# Tuning an antibody against an XkdX family protein

The starting design is an antibody Fv, a pair of heavy and light variable domains, and it has no reliably predicted position on its target, an XkdX family protein from Eubacteriales. Every structure and outcome here is computed, and none has been checked by experiment.

Target sequence: MKILISNKYYKTKEEAIEKLDVFFAMGKLTIDEYMELTMLAETVYTPPVVEPLPEEVPVEGTLAV

Starting design: VH: QVQLVQSGAEVKKPGSSVKVSCKASGYTFTYAFFSWVRQAPGQGLEYLGYIIAHNGYTNYNEKFKGRVTITADKSTSTAYMELSSLRSEDTAVYYCARFYGDLATGELTSVWGQGTMVTVSS VL: DVVMTQSPLSLPVTLGQPASISCRSSQSLLSSSGNSYLNWFQQRPGQSPRRLIYKASTRDSGVPDRFSGSGSGTDFTLKISRVEAEDVGVYYCMQSHQLPLTFGQGTKLEIK

Predicted starting complex, target first:
Amino acid sequence: MKILISNKYYKTKEEAIEKLDVFFAMGKLTIDEYMELTMLAETVYTPPVVEPLPEEVPVEGTLAV
Amino acid sequence: QVQLVQSGAEVKKPGSSVKVSCKASGYTFTYAFFSWVRQAPGQGLEYLGYIIAHNGYTNYNEKFKGRVTITADKSTSTAYMELSSLRSEDTAVYYCARFYGDLATGELTSVWGQGTMVTVSS
Amino acid sequence: DVVMTQSPLSLPVTLGQPASISCRSSQSLLSSSGNSYLNWFQQRPGQSPRRLIYKASTRDSGVPDRFSGSGSGTDFTLKISRVEAEDVGVYYCMQSHQLPLTFGQGTKLEIK
């Protein structure tokens, strides 16, 4: 899964996350692996974040604090 | 920062049900999960279950044998835990916790609610 | 279920001295990726738990570097290099390798 996500094998982030959901539901991923791979997918498939006015802390949204 | 704010303390009679809410504010990462953990007075931590908010997948500790139901409402960023057929031994502080990736730091992190005291007595 | 066993259950420590807490699992927590899915939590008096360590040795965000975790497979250790007054509380290990998630019994750290 990590190699496939890193190389953007899936067309979209949503497709990649759906595969991770299935693997997790099947017991093939631990909780920590699932979270690490979903973060990787967010990083790889997310276009550059629009900078919030003067914030450097974790950004509110789908992937940050 | 993500914050989790739980509903207030409750006093319940045996045989009834309680539903505790856990509202996320500041940020909601839809692919993280919300876990529920409890702590009886003077005792350790005990896992109840989790929900993955974006797909509704749940897991429950079989110790509770279907007395626990965990739900989420994505539109309000709120998770719920309902415990039915209450007994005196269910008296505990109930915590919600959220685990998520922090894009700014690239690290996994967690946040816990303040806890909800549920007292079961006749 | 994976049984998590902590020792000691009570740990009086002199301020400024090191502390060490052991955690053992009834099954290996080692994944095929080489990670051990063992977590350490701190619960200060009257507060919610806070994760200190995940994947056996990785500090969570904002955790002081005097906390360190080590171990693999079934045997794990949390170390505090110099105990401070704010470190008083109960420490729990927890495995996240398989469901249900299970906690150790807790270790109460006190300043003597």

Residues are numbered sequentially along each chain, without an antibody numbering scheme. Each candidate makes one or more swaps in the binding loops (CDRs) of the incumbent, the best design so far. Swaps carry forward only if the candidate outperforms it.

## The heavy-chain loops and CDR-L1

What happens with heavy Phe29 to Leu, in CDR-H1? Like every residue in the unsettled starting design, this phenylalanine has no dependable target contact.

Prediction: The candidate ties with the incumbent in silico. A smaller hydrophobic side chain leaves the antibody's placement uncertain.

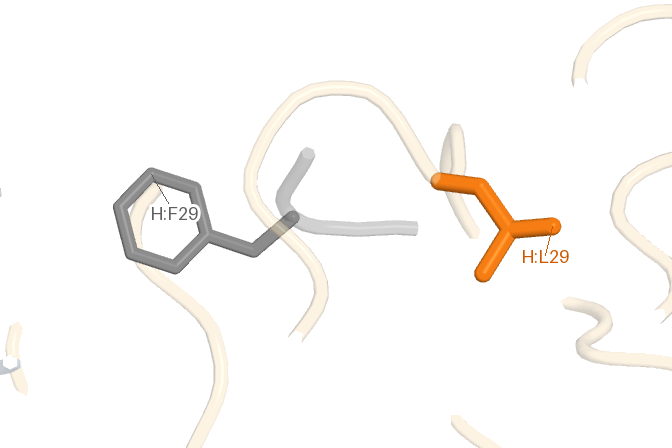
Heavy Phe29 to Leu is overlaid with the old side chain gray and the new one orange; target residues, blue in close-ups, are too distant to appear. Dashes in these pictures mark polar contacts in a single prediction; the text follows the consensus of the predictions, so the two can differ.

How about heavy Tyr31 to Phe together with heavy Tyr57 to Leu, in CDR-H1 and CDR-H2?

Prediction: Performance is essentially unchanged. Both positions lose a hydroxyl group, and no trustworthy interface emerges.

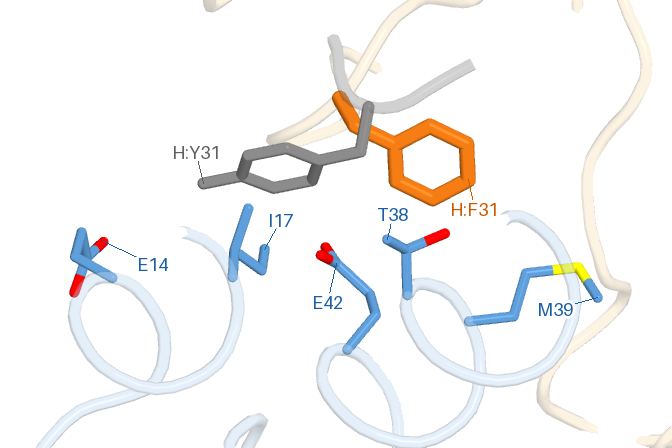
Heavy Tyr31 to Phe is shown with target Ile17, Thr38 and Glu42.

What comes of combining heavy Phe33 to Tyr, heavy Gly101 to Asp and light Tyr37 to Arg, across CDR-H1, CDR-H3 and CDR-L1?

Prediction: This candidate underperforms in silico. It adds a hydroxyl and two charges at once, and there are no reliable contacts to show which matters.

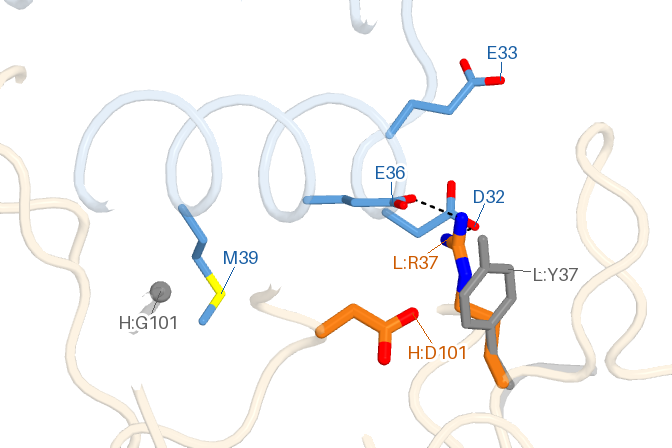
Light Tyr37 to Arg and heavy Gly101 to Asp are overlaid beside target Asp32, Glu33, Glu36 and Met39.

Does heavy Gly101 to Ala, on its own, make a difference?

Prediction: It comes out about even. Alanine restricts the backbone more than glycine does, but any stiffening of CDR-H3 fails to settle the complex.

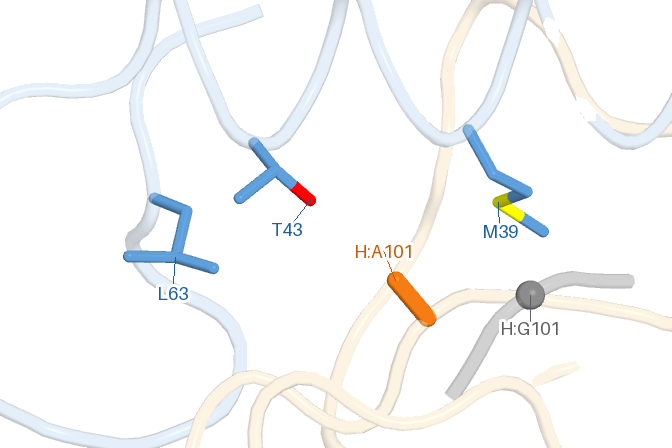
Heavy Gly101 to Ala appears with target Met39, Thr43 and Leu63.

What if heavy Asp102 to Asn, in CDR-H3, accompanies light Tyr37 to His?

Prediction: The pair roughly matches the incumbent. With one negative charge gone and one ring smaller, the docking remains unclear.

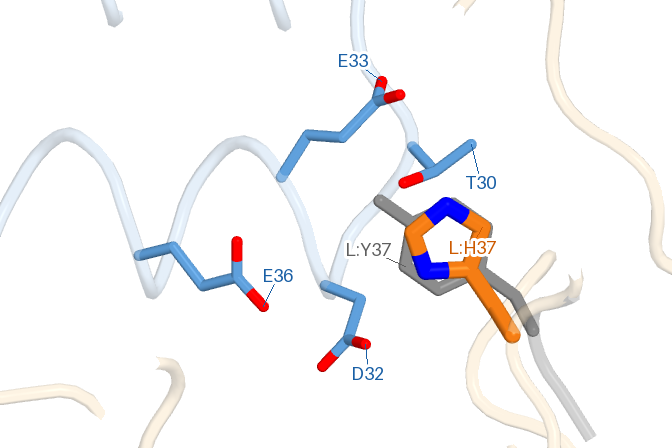
Light Tyr37 to His is drawn with target Thr30, Asp32, Glu33 and Glu36.

How does heavy Ile52 to Asn, in CDR-H2, fare alongside heavy Gly101 to Ala?

Prediction: In silico, the combination underperforms. The alanine was neutral alone, so suspicion falls on replacing hydrophobic isoleucine with a polar amide, though no dependable structure confirms this.

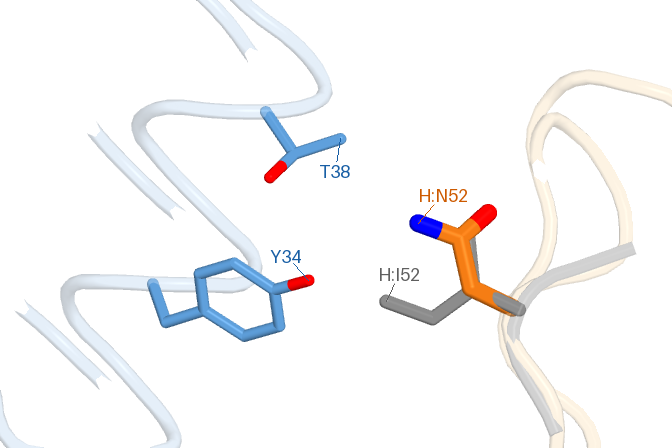
Heavy Ile52 to Asn is overlaid near target Tyr34 and Thr38.

What follows from heavy Tyr31 to Leu, heavy Leu103 to Gln and light Lys55 to Phe, in CDR-H1, CDR-H3 and CDR-L2?

Prediction: Together they underperform in silico. The positions give up a ring, a hydrophobic side chain and a positive charge, respectively, and any of these losses could be responsible.

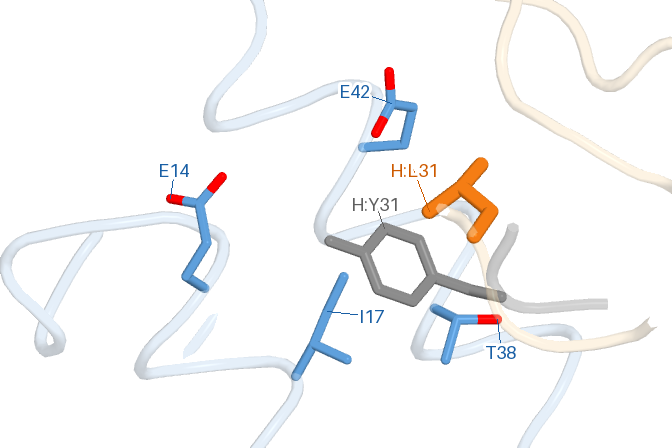
Heavy Tyr31 to Leu is shown with target Glu14, Ile17, Thr38 and Glu42.

Back in CDR-H1, what does heavy Phe29 to Ile do?

Prediction: The result is a draw. Isoleucine, like leucine, replaces the ring without evident cost or benefit.

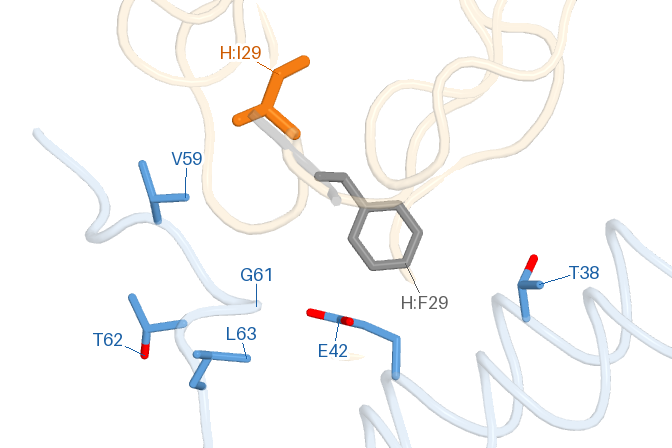
Heavy Phe29 to Ile appears with target Thr38, Glu42, Val59 and Leu63.

And heavy Leu103 to Trp, which puts a large aromatic group in CDR-H3?

Prediction: It finishes level with the incumbent. The extra bulk seems tolerated but gives the antibody no definite seat.

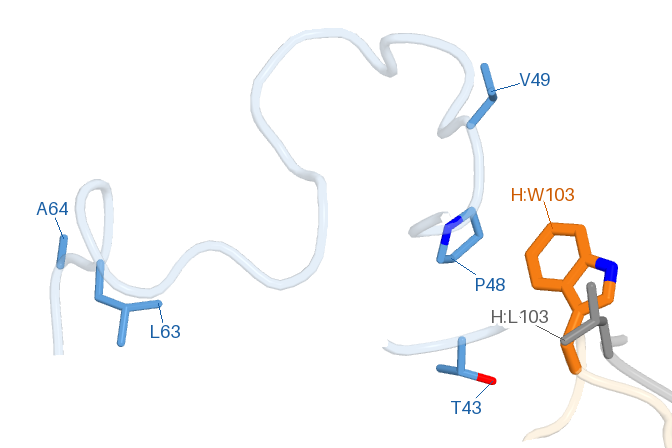
Heavy Leu103 to Trp is drawn with target Thr43, Pro48, Val49 and Leu63.

What about heavy Tyr27 to Phe, heavy Phe99 to Ile and light Tyr37 to Phe, in CDR-H1, CDR-H3 and CDR-L1?

Prediction: The trio underperforms in silico. Two hydroxyls and a ring disappear, but the placement is too uncertain to explain the decline.

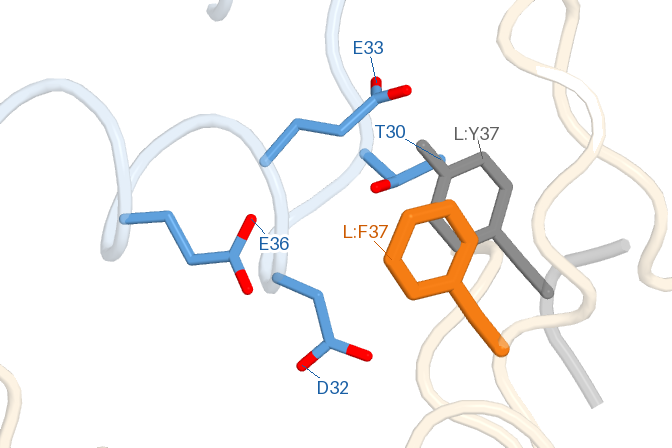
Light Tyr37 to Phe is shown with target Thr30, Asp32, Glu33 and Glu36.

In the same three loops, how do heavy Phe29 to Ser, heavy Thr109 to Ile and light Ser33 to Asp compare?

Prediction: Little changes, and the starting design remains the incumbent. Heavy position 29 appears indifferent even to a small polar residue, at least while the complex is unsettled.

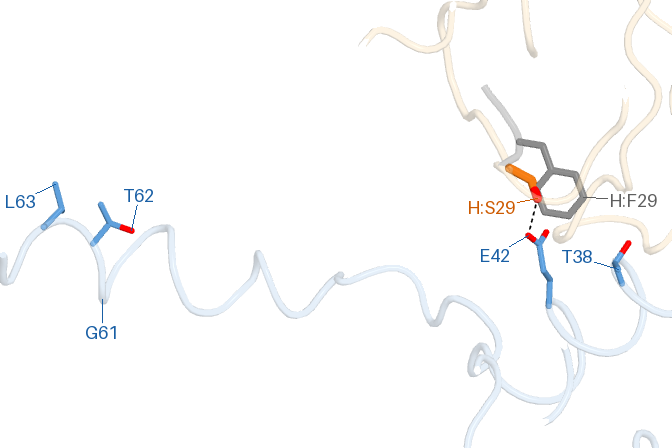
Heavy Phe29 to Ser appears with target Thr38, Glu42 and Leu63.

## CDR-L3 and CDR-H3

What is the effect of light Ser96 to Lys? This CDR-L3 serine has no established partner on the target.

Prediction: The candidate outperforms in silico and becomes the incumbent. The antibody now has a well-defined position, with light Lys96 resting against target Ile31 and Asp32 and forming a salt bridge to the aspartate. Lysine probably suits this spot because its long hydrocarbon stem can cover the isoleucine while its charged tip reaches the acid. Serine is too short for that and carries no charge.

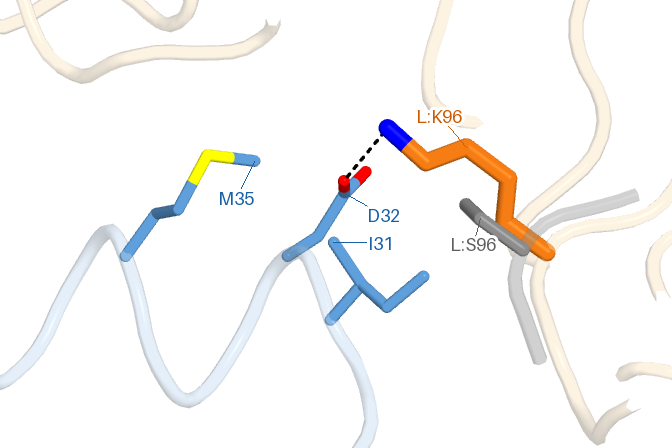
Light Ser96 to Lys is drawn with target Ile31, Asp32 and Met35.

What happens with heavy Phe99 to Leu, light Lys96 to Ser and light His97 to Leu? In the incumbent, the phenylalanine lies against target Met35, the lysine engages target Ile31 and Asp32, and the histidine grazes target Thr30.

Prediction: This candidate underperforms in silico by a wide margin, and its placement becomes unreliable. Losing the lysine and its salt bridge is the likeliest cause, given what that residue achieved alone, although the other swaps may contribute.

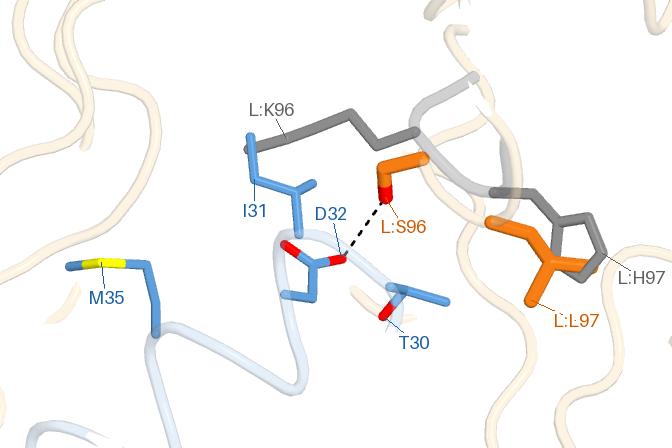
Light Lys96 to Ser and light His97 to Leu appear with target Thr30, Ile31, Asp32 and Met35.

How does the incumbent respond to heavy Leu103 to Thr? The leucine sits against target Met39 and Glu42.

Prediction: The swap underperforms in silico, and the antibody no longer docks convincingly, even with light Lys96 present. Threonine is shorter and more polar, so it probably covers this stretch of helix less well. A need for hydrophobic bulk would also fit the earlier tolerance of tryptophan and the decline of the glutamine-containing candidate.

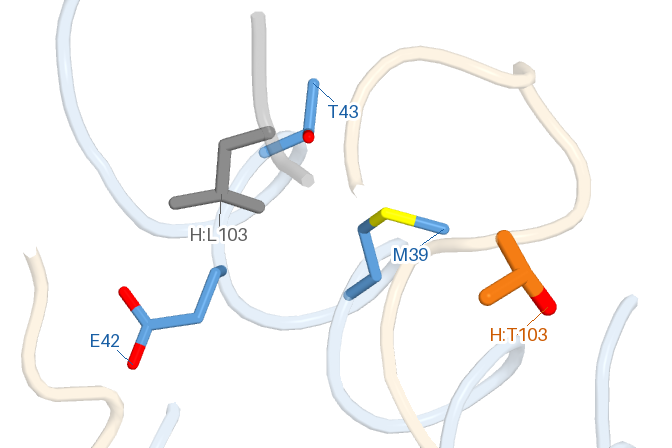
Heavy Leu103 to Thr is overlaid on the earlier complex with target Met39, Glu42 and Thr43.

## Around target Thr30 and Glu33

What do heavy Arg98 to Ile and light Ser31 to Arg do together? The old arginine, in CDR-H3, has no consistent target contact, while the CDR-L1 serine just brushes target Glu33.

Prediction: The pair outperforms in silico, and both swaps join light Lys96 in the incumbent. Light Arg31 forms a salt bridge with target Glu33, leans on target Thr30 and donates a hydrogen bond to the backbone of target Lys28. Heavy Ile98 finds no regular partner, and elsewhere heavy Ile52 loses contact with target Tyr34.

The new arginine plausibly helps because its broad, charged end can engage both an acid on the helix and the adjoining loop. Neither swap was tried alone, however, so an indirect contribution from heavy Ile98 remains possible.

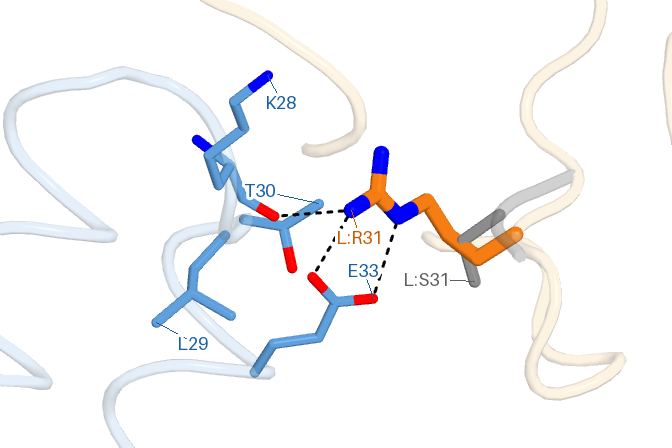
Light Ser31 to Arg is shown with target Lys28, Leu29, Thr30 and Glu33.

Does light His97 to Val matter? The histidine makes only glancing contact with target Thr30.

Prediction: The two designs are on a par, so histidine stays. Valine skims the same threonine, and light Arg31 gains some packing against target Glu33 without a clear payoff. Light position 97 seems peripheral.

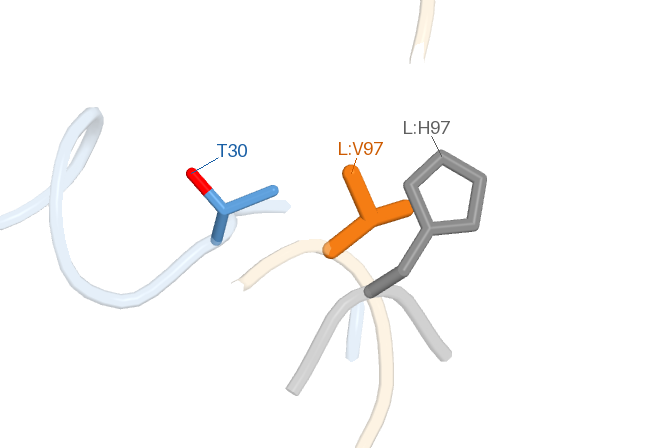
Light His97 to Val appears with target Thr30.

## Around target Phe24 and Met35

What comes of heavy Ile52 to Leu, heavy Tyr57 to Leu and heavy Phe99 to Asp? In CDR-H2, the isoleucine contacts target Phe24 and the tyrosine only just reaches target Asp21 and Ala25. The CDR-H3 phenylalanine rests on target Met35.

Prediction: In silico, this candidate outperforms the incumbent and replaces it. Heavy Leu52 touches both target Phe24 and Tyr34, while heavy Leu57 settles against target Phe24 and Ala25. Heavy Asp99 keeps the contact with target Met35. Elsewhere, light Tyr37 gains a hydrogen bond to target Glu36, and heavy Asn55 loses one to target Asp21.

The leucines may fit this hydrophobic patch more closely, but the credit belongs to the three swaps as a group. The contacts do not explain why aspartate would suit a place beside methionine.

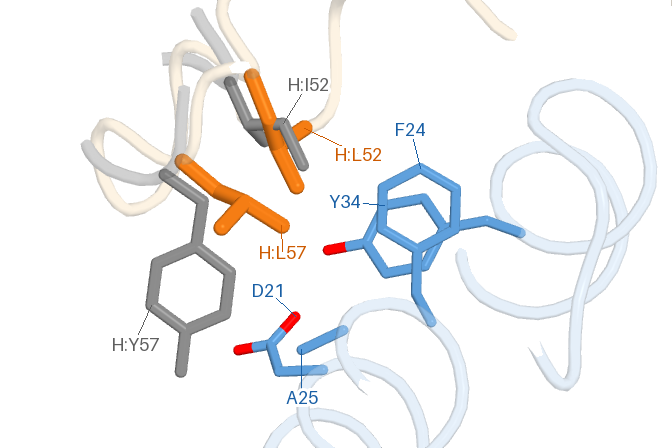
Heavy Ile52 to Leu and heavy Tyr57 to Leu are drawn with target Asp21, Phe24, Ala25 and Tyr34.

## The whole interface

That candidate is the best overall. It carries heavy Leu52, Leu57, Ile98 and Asp99 with light Arg31 and Lys96, far outperforms the starting design in silico, and has a confidently predicted interface.

Final design: VH: QVQLVQSGAEVKKPGSSVKVSCKASGYTFTYAFFSWVRQAPGQGLEYLGYILAHNGLTNYNEKFKGRVTITADKSTSTAYMELSSLRSEDTAVYYCAIDYGDLATGELTSVWGQGTMVTVSS VL: DVVMTQSPLSLPVTLGQPASISCRSSQSLLRSSGNSYLNWFQQRPGQSPRRLIYKASTRDSGVPDRFSGSGSGTDFTLKISRVEAEDVGVYYCMQKHQLPLTFGQGTKLEIK

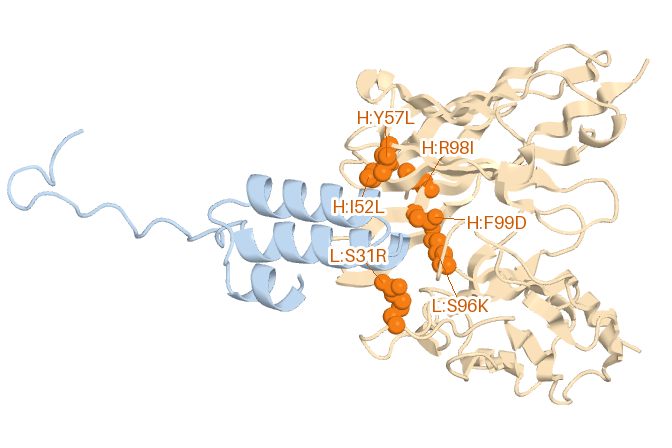
The final complex shows the target in pale blue, the binder in pale orange and the side chains changed from the start as orange spheres.

The predictions favor long, positively charged side chains facing the target's acidic cluster. Light Lys96 pairs with target Asp32, light Arg31 with target Glu33, and light Lys55 with target Glu36, which also accepts a hydrogen bond from light Tyr37. Light Lys96 has the firmest support, since it improved the design alone.

On the neighboring helical surface, they favor hydrophobic cover. Heavy Phe33, Tyr50, Leu52 and Leu57 gather around target Phe24, light Leu101 meets target Ile31, and heavy Leu108 and Leu103 lie against target Met35 and Met39, respectively. Hydrogen bonds from heavy Tyr31 to target Glu42 and from heavy His54 to target Asp21 complete the modelled interface, though their individual worth is untested.

Heavy position 29 and light position 97 look tolerant in the settings tried, and heavy position 99 need not be aromatic. The predictions argue against a short, uncharged residue at light position 96, a small polar one at heavy position 103 and, more tentatively, a polar one at heavy position 52.